Designing a minibinder for a carboxymuconolactone decarboxylase-like protein

How can a small protein cover a surface where oily and aromatic side chains lie among charges and exposed backbone? Burying nonpolar groups is favourable, but every polar group stripped of water needs a new partner. The site considered here, on a carboxymuconolactone decarboxylase-like domain-containing protein from Pseudomonadota, poses this problem. All structures and outcomes below are computed, and none is measured.

Target sequence: MTSRIIFAEIPKGLMSSMIASEGYINKLSFDYKLLELIRVRVSYINQCAYCIDMHIKEALAAGEDIQRLYSVTDWRDTGYYTDLERACLAWAEYITQPNSAEHDEQSLFENLLAFYDKQSIANLSFVVIQINAWNRLMKSCAIEPGSYRVGQH

Starting binder, a helical protein of 66 residues: GDDDDDDGLSAAQREADFLEVTYEVLAEVRAGNHSLRFILSAAYTYLEERGLPPEIVAEIKEVLAQ

Modelled complex:
Amino acid sequence: MTSRIIFAEIPKGLMSSMIASEGYINKLSFDYKLLELIRVRVSYINQCAYCIDMHIKEALAAGEDIQRLYSVTDWRDTGYYTDLERACLAWAEYITQPNSAEHDEQSLFENLLAFYDKQSIANLSFVVIQINAWNRLMKSCAIEPGSYRVGQH
Amino acid sequence: GDDDDDDGLSAAQREADFLEVTYEVLAEVRAGNHSLRFILSAAYTYLEERGLPPEIVAEIKEVLAQ
């Protein structure tokens, strides 16, 4: 199966805009393993095979436990995640599918306030928005997971 | 090919733009923006298949091996 739009065909202005947003996120003080955990969860929700494969590999390279990665879709039913991680995962699900299921938005926000100020919550929301944008772009281009394995078999 | 004038960019200009973006991403990953590594992986596959500038292909391979 071939891509509908390969990376070389993506307009420069589009890519530069996405890269600038990543540059902003990179200056934030969030724990990198937390961000990769969120990115894996969101990528599963959006069913972006390329993104799932890449972010699992990045998480493992950063020292993440593979059991936590394959269990993250059912994080509510396991004891592998901290209260902070649970609050972030619930928020990430809300941001990703705000009309899916009945979210208690105020309660989700208050759970985050136990760990973060409002500015950090806005920045965390932006991290979630940004991975959603990548997921949807990559999926719309039909980018294949095989390209990912070039990260050295 | 056909329609180069319709999109406002020639094939040569599109390739130059892609290389510029690829160098920008490379610089970001070297500076610690690891979230952009998946873009480098896709760029590497595209460039290697086409035999395009061996210098950038070597740089990407080095960075991704880290």

Each design adds mutations to the working design, meaning the best binder so far, and is compared with it.

The first design is E20D/S35P/F38K. Binder E20 forms a salt bridge with target K12, S35 hydrogen-bonds to target E22, and F38 rests against target Y50, M54 and W134. What do these mutations do to binding? They are predicted to impair it, so the starting binder stays. No reliable pose emerges, but proline removes a hydroxyl and lysine brings charge to a nonpolar patch, and either could be costly.

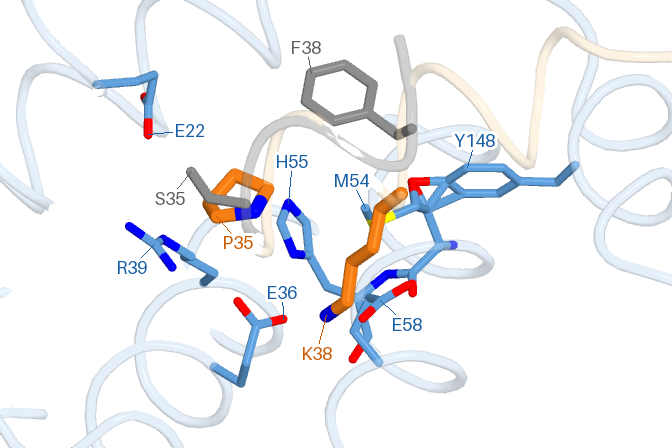
F38K and S35P are overlaid on the earlier pose near target E22 and M54, with old side chains gray, new ones orange and target residues blue. Throughout, dashed lines are the polar contacts of just the one model drawn; some don't hold up in repeat predictions, and the text doesn't count them.

E20D/F38K/Y44L repeats two of those mutations and replaces binder Y44, which has no steady partner on the target. Which way would binding move? Downward, according to the prediction. The pose is again uncertain, but S35 is intact here, so suspicion falls on the shared mutations, chemically F38K above all.

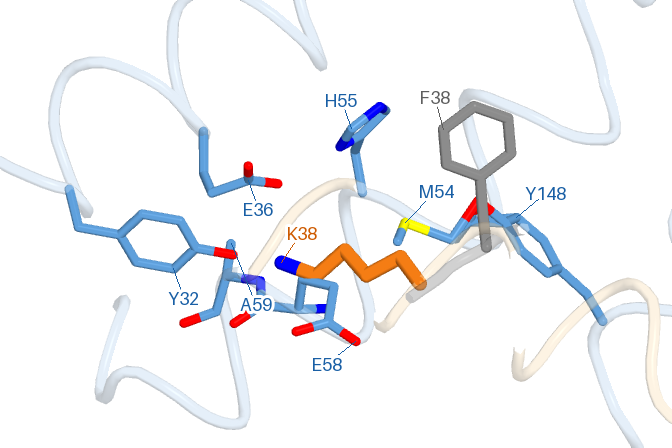
F38K is overlaid on the earlier pose near target M54, E58 and Y148.

E20D/S35D/Y44W keeps F38 while changing the binder's partners for target K12 and E22, along with Y44. How is the favourability of binding affected? It is predicted to be about the same, and the mutations are not kept. Without a dependable pose, contacts cannot explain why an aspartate near target E22 seems tolerated.

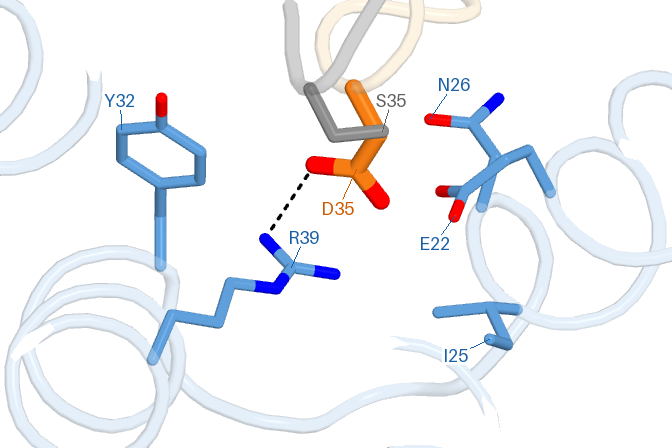
S35D is shown with target E22, Y32 and R39.

In V25A/S41Q/L47F, the original V25 lies against target I19, S41 on the second helix only grazes target Y50, Y148 and V150, and L47 makes no lasting contact. Would you expect these mutations to destabilise the complex? No, it is predicted to be far more stable, and this becomes the working design. Q41 lies against target Y148 and hydrogen-bonds to the backbone of R149 and Q152, whereas A25 hardly reaches the target and F47 has no steady contact. A longer polar side chain securing the target's terminal loop is the likeliest explanation, though Q41 is not tested alone.

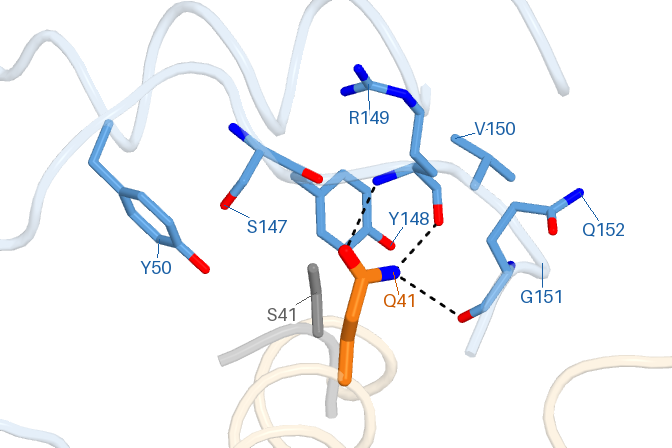
S41Q is shown with target Y148, R149 and Q152.

G32L/Q41Y replaces that glutamine and a binder loop glycine that brushes target N26. Is it true that recognition would suffer? True, the predicted loss is large, and no trustworthy pose remains. Tyrosine probably cannot reproduce the amide's hydrogen bonds, and leucine may strain a turn suited to glycine.

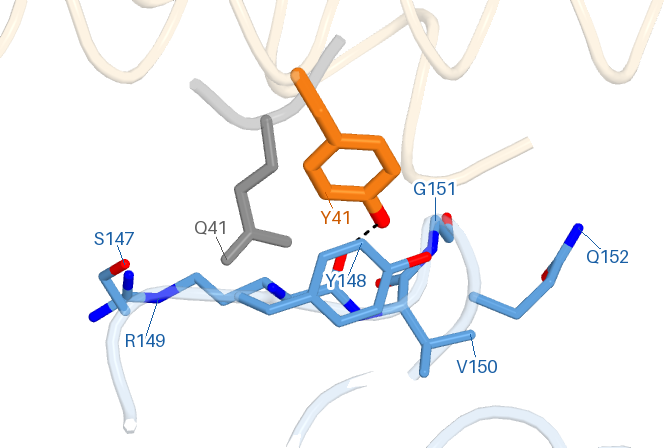
Q41Y appears beside target residues S147 to Q152.

D17E/E28H/F38W alters binder D17, which touches target K12, E28, which skims target I19 and G23, and F38, now in a pocket of target F7, Y50, M54, W134 and Y148. What does this do to binding? Modelled binding weakens. W38 keeps those neighbours and adds target M138, while H28 settles against target I19, but binder R37 loses its salt bridge to target E58. The larger ring may unsettle nearby interactions.

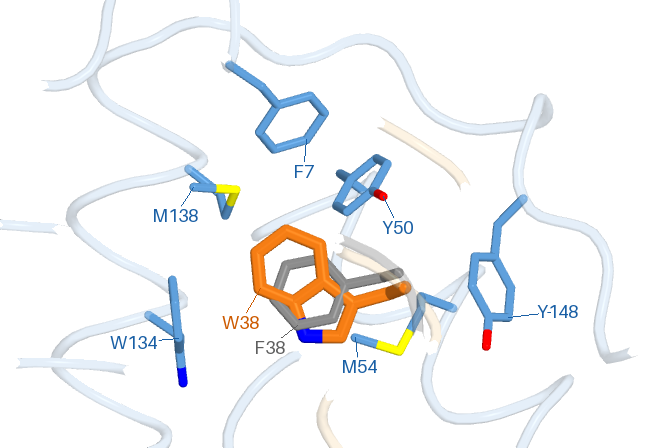
F38W is shown among target F7, Y50, W134 and M138.

F18Q/E24V/S35K changes F18, which leans on target F7 and A8, E24, which hydrogen-bonds to target S16, and S35, the partner of target E22. If the working design acquired these, where would binding go? Downward, in the model. K35 forms a salt bridge with target E22 but approaches the positive target R39. Q18 loses target F7, and V24 loses the hydrogen bond. Repulsion and lost contacts plausibly outweigh the new ion pair.

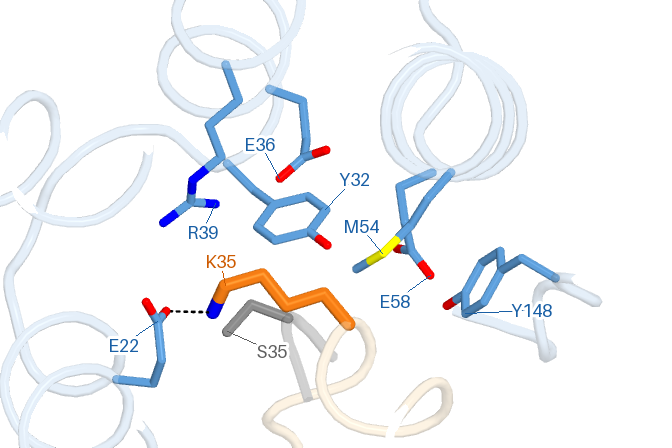
S35K is shown with target E22, R39 and E58.

E20D/N33A shortens the acid paired with target K12 and trims a loop asparagine that hydrogen-bonds to the backbone of target E22 and touches N26. How does the favourability of binding respond? It is predicted to rise, and both mutations join the working design. D20 preserves the salt bridge, while the backbones of binder A31 and A33 now hydrogen-bond to target N26, and binder E28 meets target I19. Alanine may let the loop sit more snugly, although D20 could contribute.

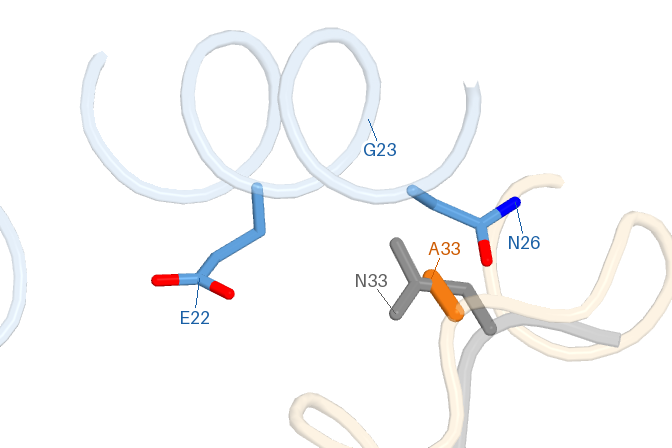
N33A appears beside target E22, G23 and N26.

A25V/L36V/F38D restores valine near target I19, shortens the leucine lying on target I19 and E22, and replaces the ring in the pocket. Should this destabilise the complex? Yes, the predicted destabilisation is severe, with no clear pose. Burying aspartate is probably expensive, and valine offers less reach and less helix stability than leucine.

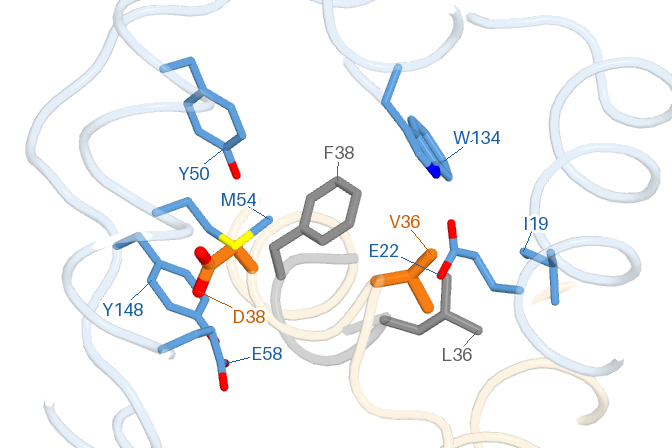
F38D and L36V are overlaid on the earlier pose near target I19, Y50 and W134.

A33N/F38K replaces the alanine beside target N26 and the phenylalanine in the pocket. Does the claim that recognition would be impaired hold? It does, by a large predicted margin. N33 regains its earlier hydrogen bond, and K38 touches the same target residues as F38, though binder I39 loses target W134. Similar contacts can hide different chemistry: lysine presumably sheds water without finding a countercharge.

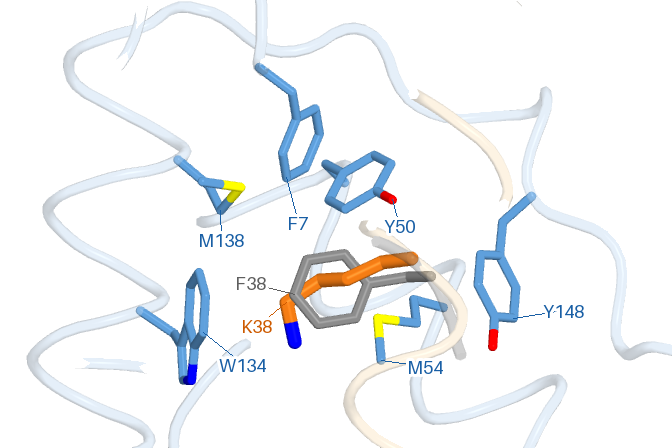
F38K is shown among target F7, Y50, M54 and W134.

R14H/F18L/F38P changes R14, at the fringe of target A8 and E9, and both phenylalanines that touch target F7. What happens to binding? It is predicted to weaken greatly. H14 gains a hydrogen bond to the backbone of target A8, but L18 loses target F7, and P38 retains only target M54 and Y148. Lost aromatic packing is a likely cause, and proline may also distort the helix.

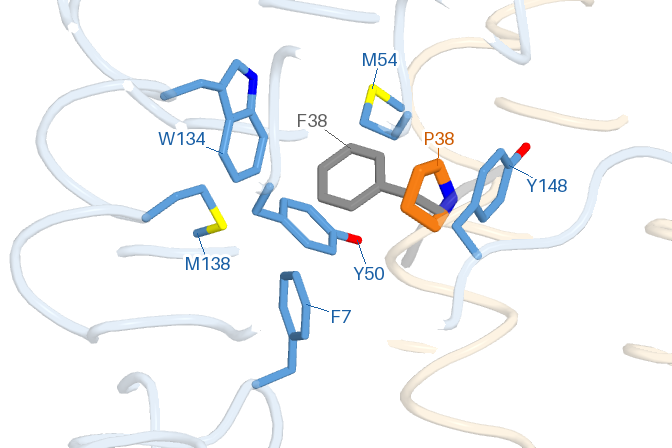
F38P is shown with target F7, M54 and Y148.

A33N/S35P replaces the binder's hydrogen-bond partners for target N26 and E22. In which direction would binding shift? The computed shift is downward. N33 bonds to the backbone of target E22 in place of N26, and P35 touches target Y32 but loses serine's hydrogen bond. Binder E28 and L36 both lose their packing against target I19, suggesting that this region seats less well.

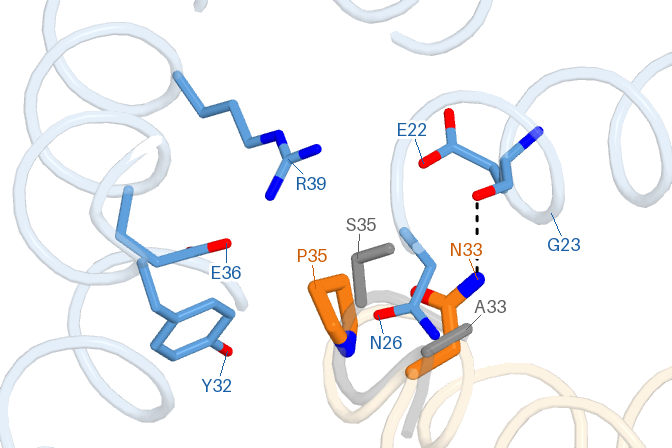
S35P and A33N appear with target E22, N26 and Y32.

F38K/Y44L changes the pocket residue and binder Y44, which in the working design now rests on target H153. How is the favourability of binding affected? It falls sharply in the prediction. The binder shifts, K38 loses target F7 and Y148, and L44 finds no steady partner. Both the pocket and the hold on the target's tail probably suffer.

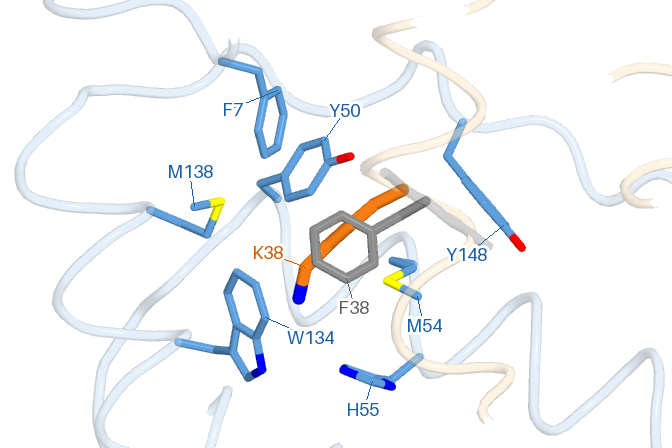
F38K is shown near target Y50, M54 and W134.

D17E/F38L lengthens the acid touching target K12 and exchanges the pocket's phenylalanine for another nonpolar residue. Would you expect a less stable complex? Yes, predicted stability drops. E17 still touches target K12, and L38 keeps the same pocket neighbours, so the contacts offer little explanation. Leucine may fit the aromatic walls less well than a flat ring, but D17E, which also accompanies F38W above, could share the blame.

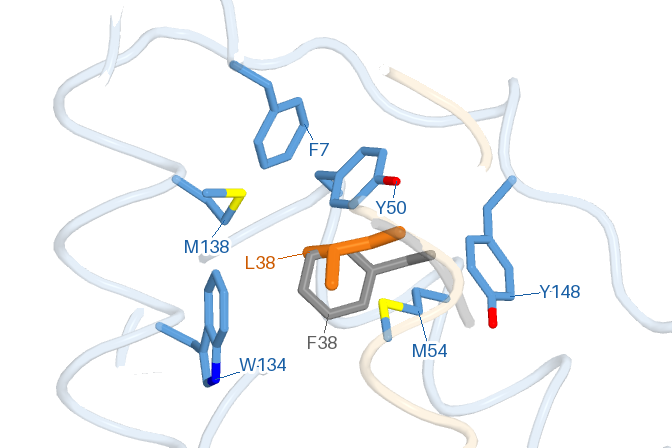
F38L is shown among target F7, Y50, W134 and Y148.

R14I/F18R/K61E alters R14 near target A8, F18 against target F7 and A8, and K61, which reaches target H153 from the third helix. Is it true that this would impair recognition? True, and the predicted impairment is large. R18 hydrogen-bonds to the backbone of target A8 but leaves F7, while neither E61 nor Y44 holds target H153. With F38 intact, the result suggests that the edges of the interface matter too.

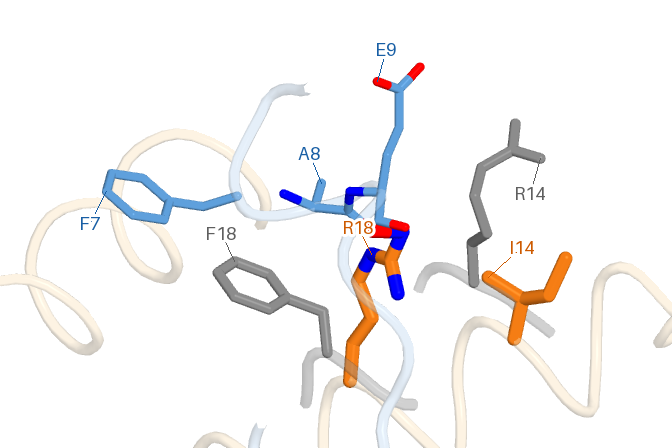
F18R and R14I appear beside target F7, A8 and E9.

F38K/K61R puts lysine in place of the pocket's ring and arginine in place of the lysine touching target H153. What does this do to binding? Predicted binding is much weaker. The pose moves, K38 keeps only target Y50 and M54, and both R61 and Y44 miss target H153. Every design containing F38K fares worse, making it the stronger suspect.

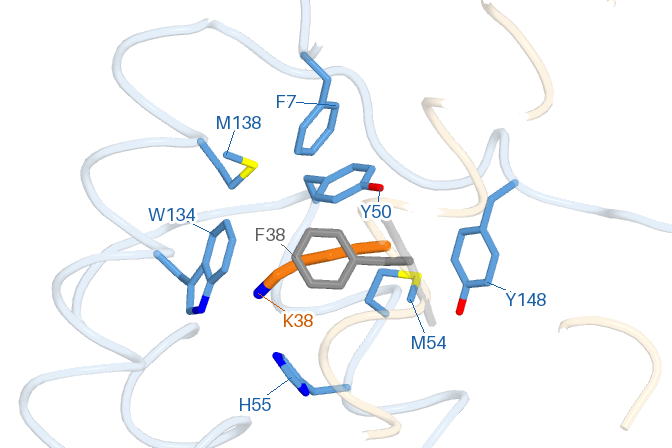
F38K is shown with target Y50, M54 and H55.

F38W/Q41L/Y44S changes the pocket residue, the glutamine bonded to the target's terminal loop, and the tyrosine on target H153. Which way would these take binding? Steeply downward, the model predicts. W38 reaches target M138 but loses F7 and Y148, and neither L41 nor S44 keeps a steady contact. Releasing the loop may explain why this loss is larger than in the earlier tryptophan design.

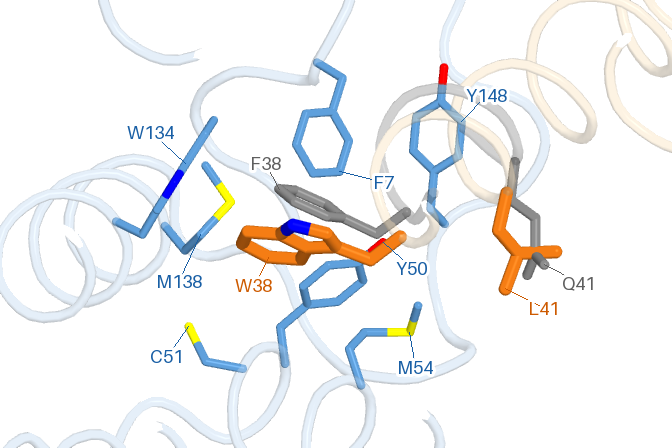
F38W and Q41L appear with target Y50, M138 and Y148.

E28K/Q41E reverses a charge lying against target I19 and turns the amide bonded to target R149 and Q152 into an acid. How does the favourability of binding change? It is predicted to fall greatly, and the pose is unresolved. Glutamate resembles glutamine in shape but cannot donate hydrogen bonds to backbone carbonyls, a plausible cause that cannot be separated from E28K.

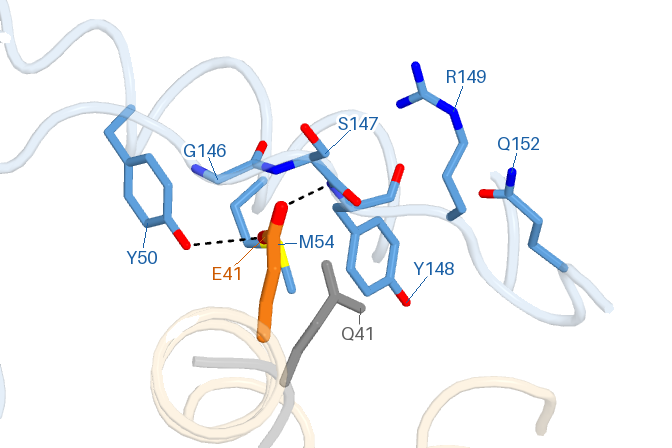
Q41E is shown with target Y148, R149 and Q152.

The best design overall carries E20D/V25A/N33A/S41Q/L47F. It has a confidently modelled interface and is predicted to bind far better than the starting binder.

Final sequence: GDDDDDDGLSAAQREADFLDVTYEALAEVRAGAHSLRFILQAAYTYFEERGLPPEIVAEIKEVLAQ

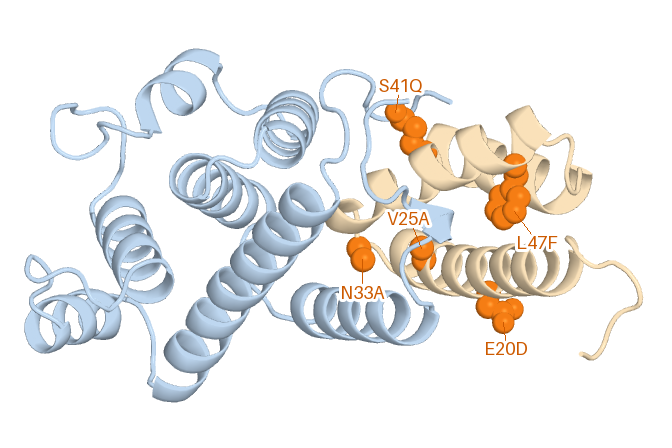
The final complex has the target in pale blue and the binder in pale orange, with side chains that differ from the start as orange spheres.

What, then, does this target want? Since mutations always come in groups here, individual preferences remain inferences. The predictions favour phenylalanine at binder position 38, within the pocket of target F7, Y50, M54, W134 and Y148, and another at 18 against target F7 and A8. Nonpolar V21, L36 and I39 cover the region of target M15 and I19. At the target's terminal loop, they favour glutamine at 41 for backbone hydrogen bonds, with Y44 and K61 against target H153.

Around this core, the predictions favour an acid at binder position 20 for target K12, a small alanine at 33 beside target N26, and serine at 35 for target E22, while E24 and R37 pair with target S16 and E58. They disfavour charge or proline at 38 most clearly, and designs with leucine or tryptophan there also lose ground. They also argue against removing the ring at 18, placing proline or lysine at 35, or trading the amide at 41 for an aromatic, aliphatic or acidic side chain.